Client: The target is a ribosomal protein eL8/eL30/eS12/Gadd45 domain-containing protein from Gemmatimonadota: MAEGIPRPIPPPERALADILGLAARARALVHGTDMTRKAVREGEVRSVLLAGDAAPAQAQKLVPLLEARRVPFHVCLSREALGFAIGRGPVSAVGITNDSFAKRVAVLVAALSSPQG

The starting minibinder is: SIKEVQKKGYEEGQKIVKEMEKEAKEAKSPKEALKIVKEHQNKVYEVLMEVDKKIKKEPNPKPLEEKLDDEVAELGNIANKLVAKYEAKIAAQ

The predicted pose of the binder on its target:
Amino acid sequence: MAEGIPRPIPPPERALADILGLAARARALVHGTDMTRKAVREGEVRSVLLAGDAAPAQAQKLVPLLEARRVPFHVCLSREALGFAIGRGPVSAVGITNDSFAKRVAVLVAALSSPQG
Amino acid sequence: SIKEVQKKGYEEGQKIVKEMEKEAKEAKSPKEALKIVKEHQNKVYEVLMEVDKKIKKEPNPKPLEEKLDDEVAELGNIANKLVAKYEAKIAAQ
């Protein structure tokens, strides 16, 4: 207990932003509420990040569709942080369209919500 | 050196893409080909994600990150085109 090995892990928010940037360059994500909704309807989206400060109207456009199509989603980051990670201005939603990136994002999002000592 | 690590990761990614193209061409059905392409695409991304982790530890990672971004886009685009090809073949059946 007192001598638990420290984990040399970068801050989870930075790690998440970095992987999102890489996914954007791989063309493994779509961004924005309308493009994400379109990609979900087409069956392309594996998971969604929804900004914590997304306007309620934007969330209402997207969340019921995600639930109906059984697409997992996570609420994290601000609109500004999410946009910056992918090289854009503020965005309310990002749809990840590749399994490996979606798996990595899920791990990093979990680290934001449940840090362990 | 980190530049050698990045070069080897890119070369491994290129090898995986070549194997993907060969195995997909030899597949017995478009469904099998699509599975092969998606599996290899995931392996490429995982190799390059590991390189990215090491790049992030460098004192000046930005130029290396920019190069890695181009490498990911290049190799991922080859796989994306094949995914689209085999999905279209499956839809036409």

Consultant: Nothing here comes from an assay; structures and binding effects alike are predictions.

Client: Should I prioritize Tyr45Lys/Met49Asp when choosing which binders to make?

Consultant: No, deprioritize it; predicted binding falls. In the binder's second helix, Tyr45 rests against target Ala26, Asn98 and Phe101, and Met49 against target Ile19, Ser100 and Phe101. The candidate has no reliable pose, plausibly because charges are costly to bury on this largely nonpolar patch.

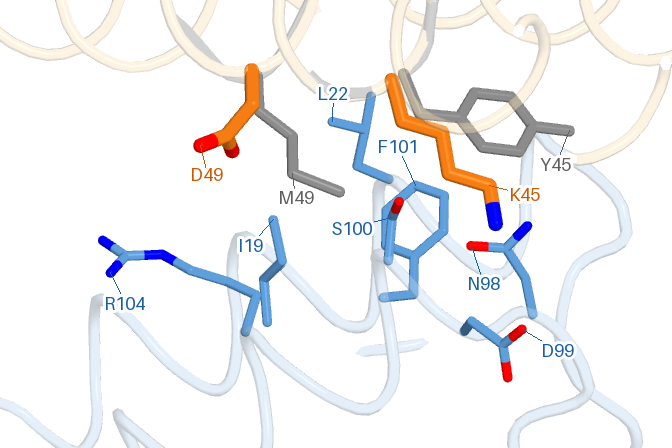
Tyr45Lys/Met49Asp near target Ile19, Asn98 and Phe101, with old side chains gray, new ones orange and target residues blue. Only one of the repeated predictions is pictured each time, with dashes for its possible hydrogen bonds; a bond that most other predictions lack is treated as absent in the text.

Client: Would you keep Lys38Asp/Tyr45Trp/Asp69Glu or drop it?

Consultant: Drop it; modelled binding suffers. Binder Lys38 starts near the like-charged target Arg46, and binder Asp69 touches target Arg25. Acids seem reasonable at both sites, so tryptophan's bulk may be the trouble, but the new pose is too uncertain to tell.

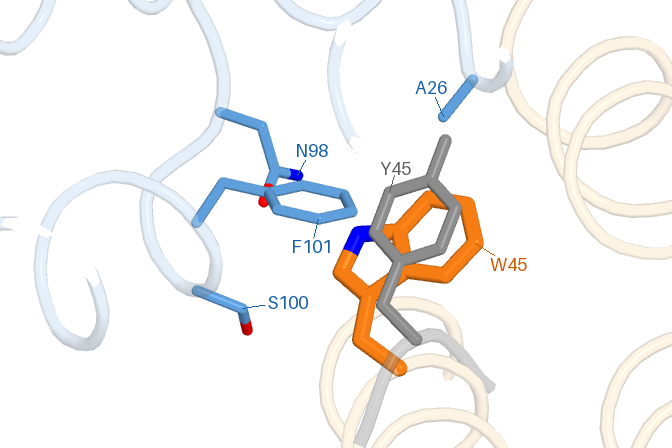
Tyr45Trp beside target Ala26, Asn98 and Phe101.

Client: Tighter or looser binding after Tyr45Glu/Asp52Lys?

Consultant: Looser, by prediction, with no dependable placement. The candidate replaces the ring against target Phe101 with an acid and reverses the charge touching target Leu22. Either could contribute.

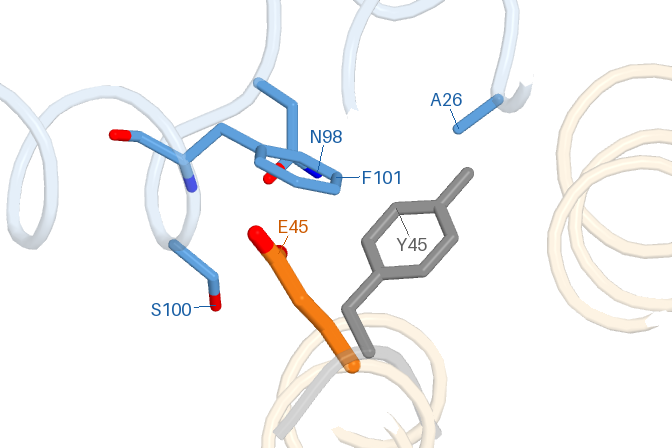
Tyr45Glu beside target Ala26, Asn98 and Phe101.

Client: Is Gln41Asn/Tyr45Phe/Glu46Tyr worth pursuing?

Consultant: No, it is predicted to bind worse. Binder Gln41 and Glu46 originally just graze target Asn98 and Ser100, respectively, and phenylalanine preserves the ring at 45. Without a trustworthy new pose, the contacts don't explain the decline.

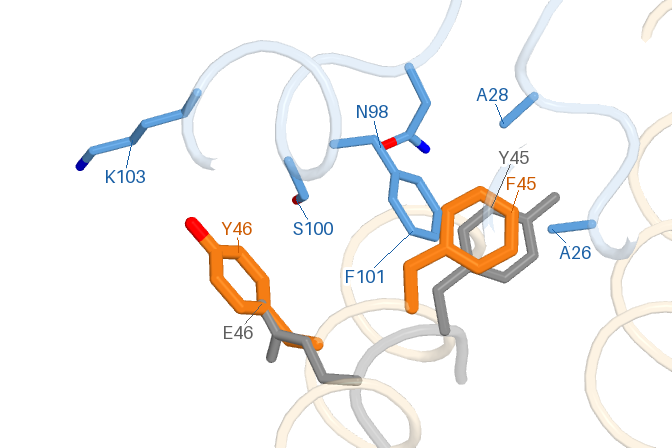
Tyr45Phe/Glu46Tyr near target Ala26, Ser100 and Phe101.

Client: If we make Met49Leu/Lys53Asp/Val72Tyr, do we lose affinity?

Consultant: Yes, computed affinity falls, and the pose is unclear. Replacing Lys53 should relieve repulsion from target Arg104. However, flexible Met49 becomes branched, and compact Val72, lying against target Leu22 and Ala26 from the binder's third helix, becomes bulky. Poorer fit may outweigh the relief.

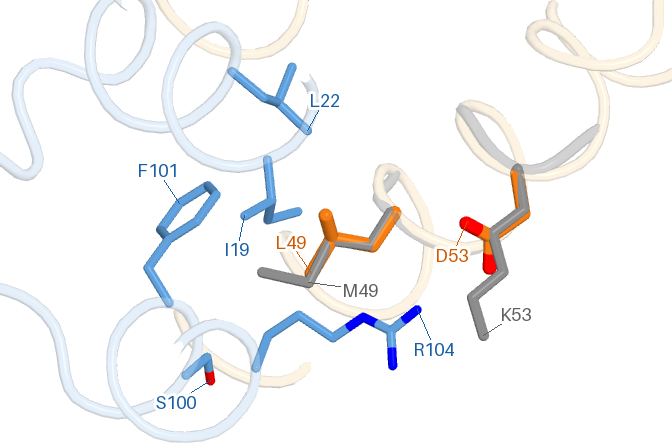
Met49Leu/Lys53Asp near target Ile19, Phe101 and Arg104.

Client: Should I prioritize Lys81Asn/Glu87Lys?

Consultant: Yes; predicted binding rises, and this becomes the working design. Neither third-helix position has a steady partner beforehand. Lys87 now forms a salt bridge with target Glu44, while Asn81 remains unengaged. The bridge is the likely benefit, though the substitutions come together.

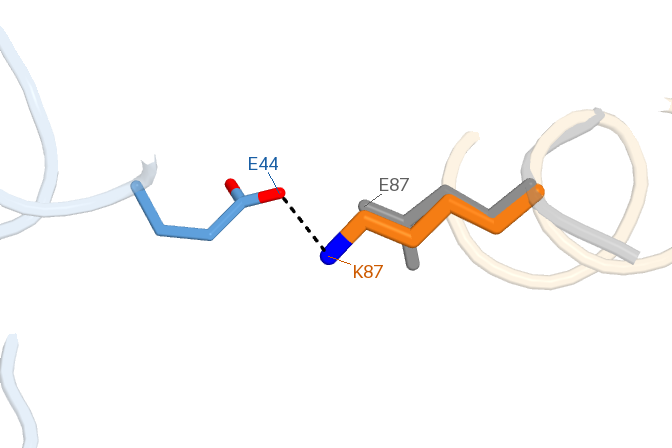
Glu87Lys with target Glu44.

Client: Would you keep Lys56Tyr or drop it?

Consultant: Keep it in the working design; modelled binding improves. Lys56, in the second helix, lies against target Asp18, whereas tyrosine reaches target Pro10 and Arg14. Its broad ring probably suits proline and the hydrocarbon stretch of arginine.

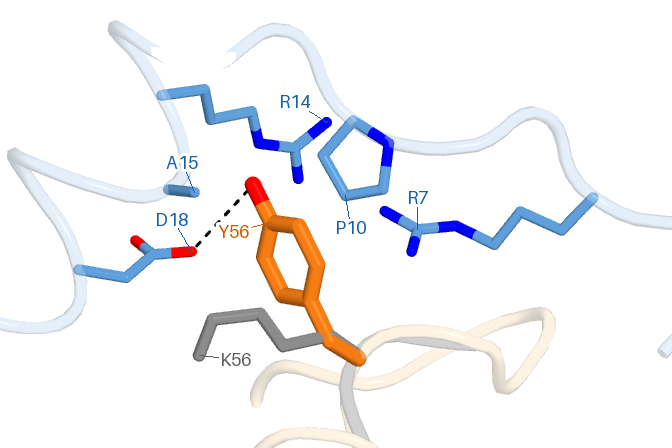
Lys56Tyr near target Pro10, Arg14 and Asp18.

Client: Tighter or looser after Tyr45Val/Val72Leu?

Consultant: Much looser, in the prediction. In the working design, Tyr45 adds a hydrogen bond to the backbone of target Ala26 to its ring contacts. The candidate shifts, leaving Val45 on target Leu108 and Leu72 brushing target Arg104, away from Leu22 and Ala26. Binder Asn42 and Glu46 lose their hydrogen bonds to the target too, suggesting that the original pair helps seat the helices.

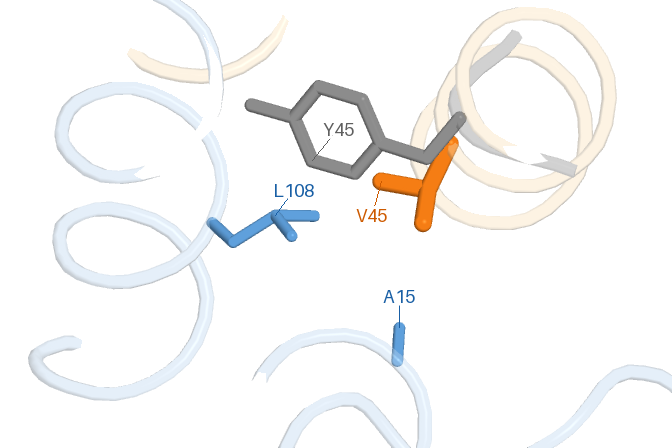
Tyr45Val with target Ala15 and Leu108.

Client: Is Glu65Gln/Leu68Phe worth pursuing?

Consultant: Yes, it is expected to bind better, so both third-helix substitutions carry forward. Gln65 removes a negative charge near target Asp18, and Phe68 settles against target Leu22, which leucine hardly reaches. Binder Met49 also gains contact with that target residue, while the salt bridge to target Arg25 passes from binder Asp70 to Asp69. Less repulsion and fuller packing may both help.

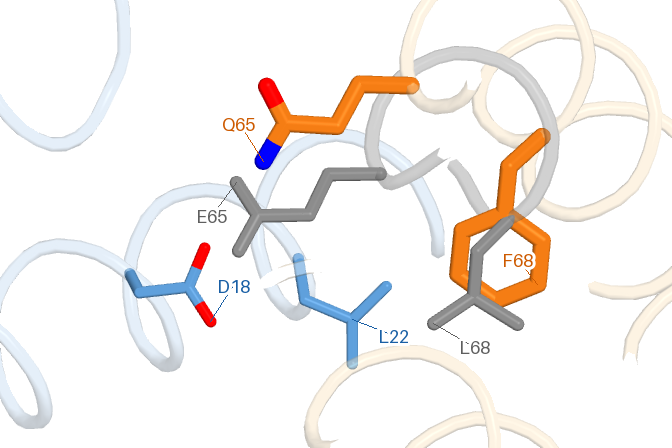
Glu65Gln/Leu68Phe beside target Asp18 and Leu22.

Client: If we make Asp52Pro, do we lose affinity?

Consultant: No, predicted affinity is about the same, and the working design retains Asp52. Proline removes an acid near target Asp18, but gives up contact with target Leu22 and tends to strain helices. Those effects may cancel.

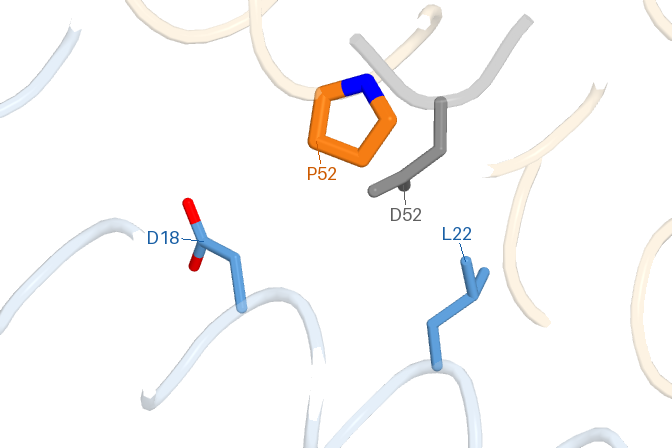
Asp52Pro beside target Asp18 and Leu22.

Client: Should I prioritize Tyr45Phe/Tyr56Lys/Phe68Glu?

Consultant: Yes; computed binding rises, making this the working design. Phe45 gives up tyrosine's hydrogen bond but keeps its packing partners and adds target Ala28. The restored Lys56 loses contact with target Arg14 and now forms a salt bridge with target Asp18. Glu68 only skims target Leu22. No substitution can take sole credit, but this combination does without the hydroxyl at 45 and the rings at 56 and 68.

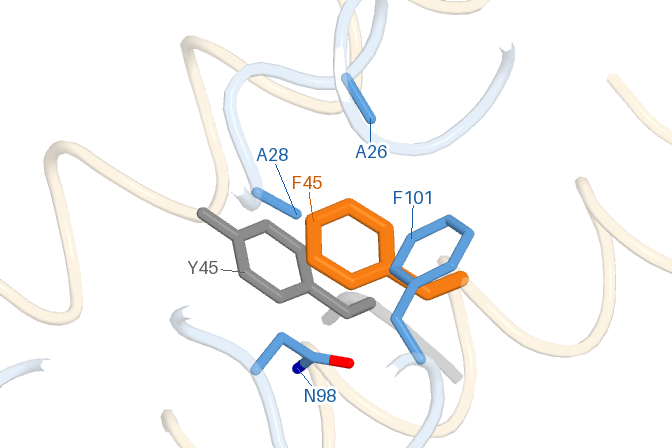
Tyr45Phe among target Ala26, Ala28, Asn98 and Phe101.

Client: Would you keep Met49Phe or drop it?

Consultant: Drop it; predicted binding suffers badly. Both side chains touch target Ile19, Leu22, Ser100, Phe101 and Arg104, so those contacts don't explain the loss. Binder Glu46 also trades packing against target Ser100 for a salt bridge to target Arg104. My inference is that methionine bends to fit where a rigid ring cannot.

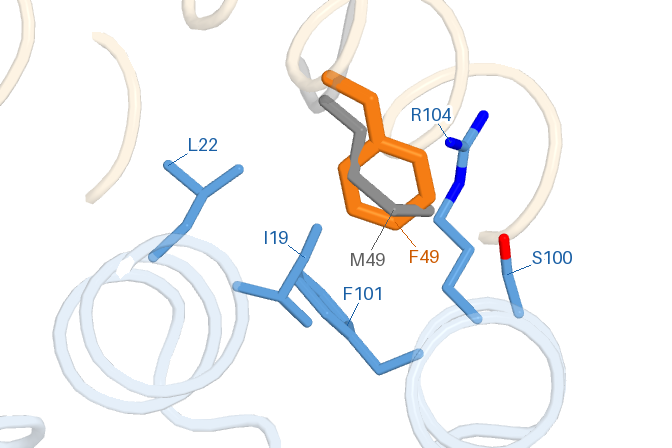
Met49Phe among target Ile19, Leu22, Phe101 and Arg104.

Client: Tighter or looser after Gln41His/Glu50Asp?

Consultant: Far looser, as modelled, with no convincing pose. Binder Gln41 scarcely meets target Asn98, but Glu50 forms a salt bridge with target Arg104. Aspartate has the same charge and a shorter reach, which may break that pairing, although histidine could share the blame.

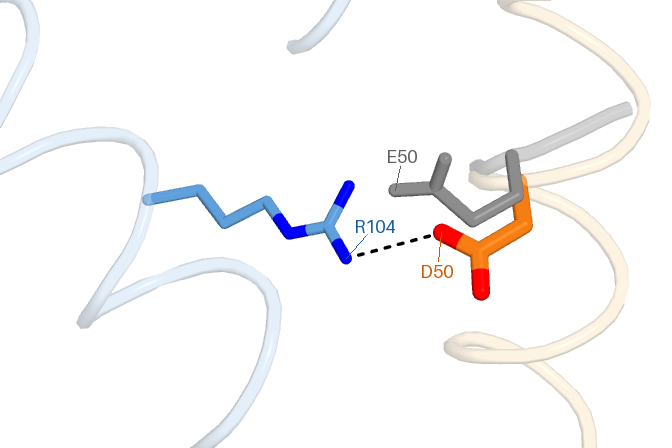
Glu50Asp with target Arg104.

Client: Is Val72Arg/Asn77Gln worth pursuing?

Consultant: No, it is predicted to bind much worse. Arg72 loses valine's contact with target Ala26 and brings positive charge beside target Arg25. The longer Gln77 loses asparagine's hydrogen bond to target Arg27, and binder Asn80 loses its bond to the backbone of target Ala26. Repulsion and disturbed hydrogen bonding probably compound each other.

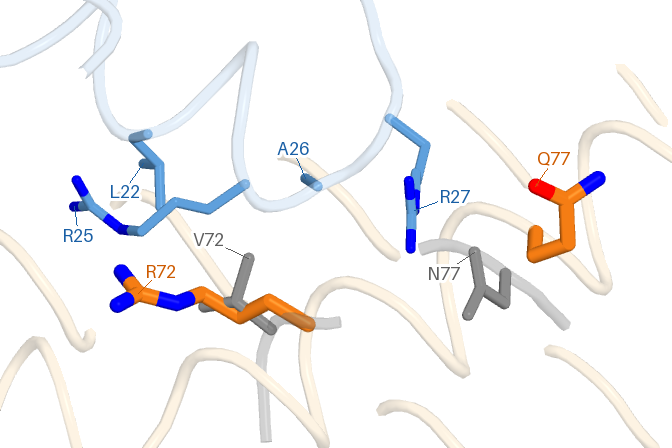
Val72Arg/Asn77Gln near target Leu22, Arg25, Ala26 and Arg27.

Client: If we make Lys56Glu, do we lose affinity?

Consultant: Yes, expected affinity falls sharply. Glutamate still touches target Asp18, but a salt bridge gives way to two neighboring acids. As this is the only substitution, repulsion is a persuasive explanation.

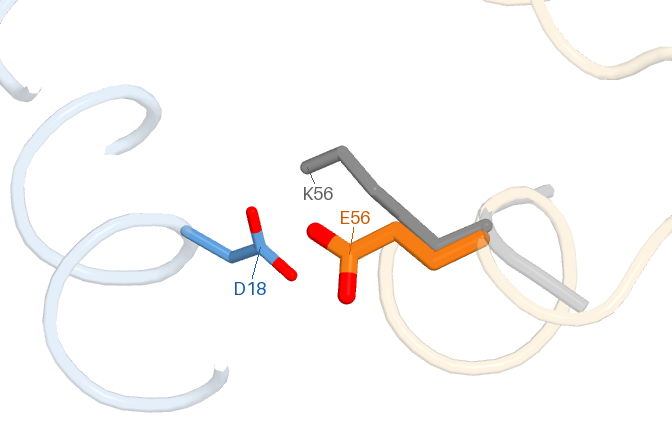
Lys56Glu with target Asp18.

Client: Should I prioritize Val72Asp?

Consultant: No; modelled binding drops steeply. Aspartate forms a salt bridge with target Arg25 but abandons target Leu22 and Ala26. The binder shifts, breaking the links from its Glu50 to target Arg104 and its Asn77 to target Arg27. A charge pair seems a poor exchange for valine's nonpolar fit.

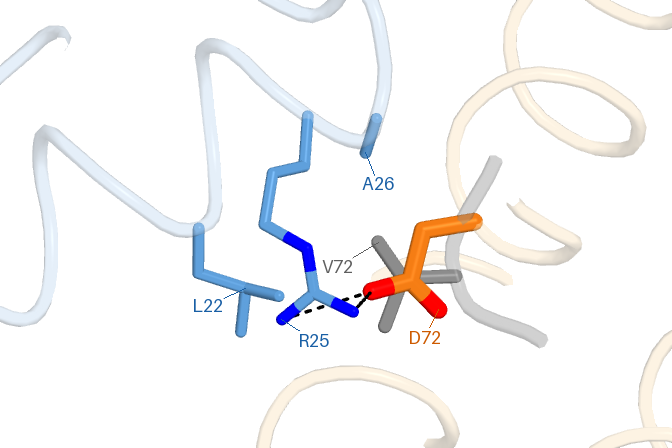
Val72Asp near target Leu22, Arg25 and Ala26.

Client: Would you keep Gln41Lys or drop it?

Consultant: Either way; predicted binding hardly changes, so Gln41 stays. Glutamine lightly touches target Asn98, while lysine pairs with target Glu67. That salt bridge belongs to a different pose, so it cannot be read as an addition to the existing interface.

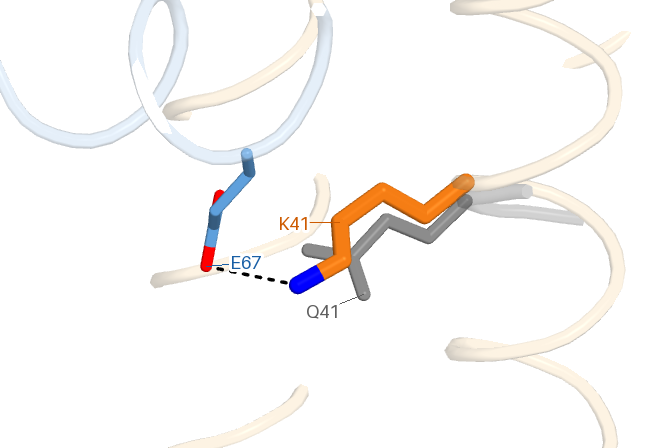
Gln41Lys with target Glu67.

Client: Tighter or looser after Lys57Tyr/Ala73Asp/Asn77Asp?

Consultant: The prediction is much looser. Position 57, previously unengaged, now meets target Pro10 and hydrogen-bonds to target Asp18. Asp73 turns a slight contact with target Arg25 into a salt bridge, and Asp77 replaces a hydrogen bond to target Arg27 with another bridge. But binder Asp69 loses target Arg25, and Val72 loses target Leu22. The new contacts may displace more valuable ones.

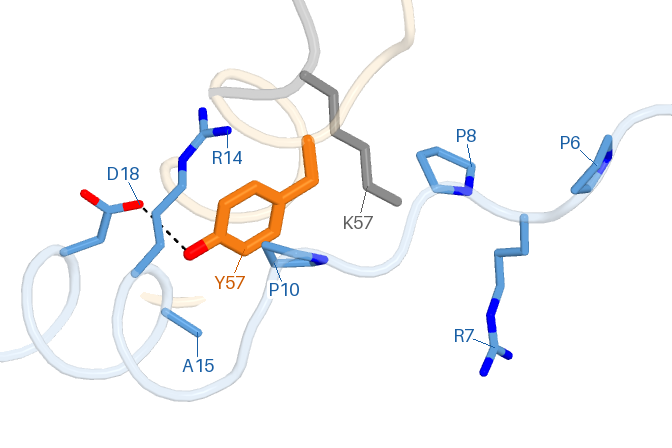
Lys57Tyr near target Pro10, Arg14 and Asp18.

Client: Is Met49Ile/Pro61Tyr worth pursuing?

Consultant: No, computed binding is far worse. Ile49 lacks methionine's contact with target Leu22, the pose moves, and binder Glu50 loses its bridge to target Arg104. Isoleucine's shorter, branched shape is a plausible cause. Position 61 has no steady target contact either way, though replacing proline could affect the binder's own structure.

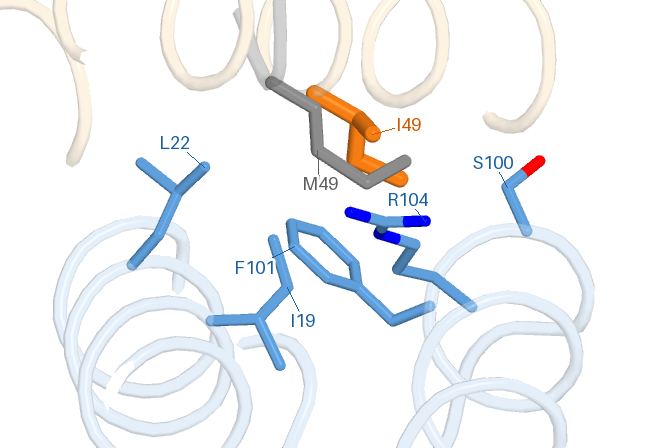
Met49Ile among target Ile19, Leu22, Phe101 and Arg104.

Client: Which candidate is best overall?

Consultant: The working design carrying Tyr45Phe/Glu65Gln/Leu68Glu/Lys81Asn/Glu87Lys, which is predicted to bind far better than the start, with a confidently modelled interface: SIKEVQKKGYEEGQKIVKEMEKEAKEAKSPKEALKIVKEHQNKVFEVLMEVDKKIKKEPNPKPLQEKEDDEVAELGNIANNLVAKYKAKIAAQ

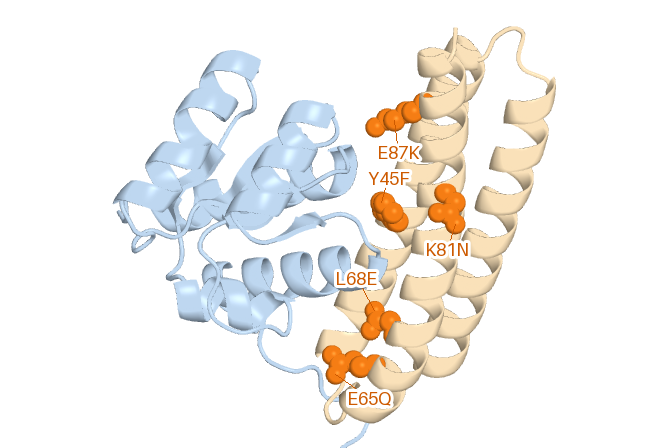
The final complex, with the target pale blue, the binder pale orange and side chains that differ from the start as orange spheres.

Client: What does this target want from a binder?

Consultant: The predictions favor a closely fitted nonpolar center. That means a phenylalanine ring at binder position 45 against target Ala26, Ala28, Asn98 and Phe101, flexible methionine at 49 reaching target Ile19, Leu22 and Phe101, and compact valine at 72 against target Leu22, Arg25 and Ala26.

Around it, they favor complementary charges: binder Glu50 with target Arg104, Lys56 with target Asp18, Asp69 with target Arg25, and Lys87 with target Glu44. Hydrogen bonds complete the interface, from binder Asn42 and Glu46 around target Asn98 and Ser100, and from binder Asn77 and Asn80 around target Ala26 and Arg27.

They disfavor a ring at 49 and an acid at 56 or 72. Candidates with a charged or small residue at 45, or a shortened acid at 50, also fare worse, though always alongside other substitutions. Extra salt bridges look useful only when the central packing survives.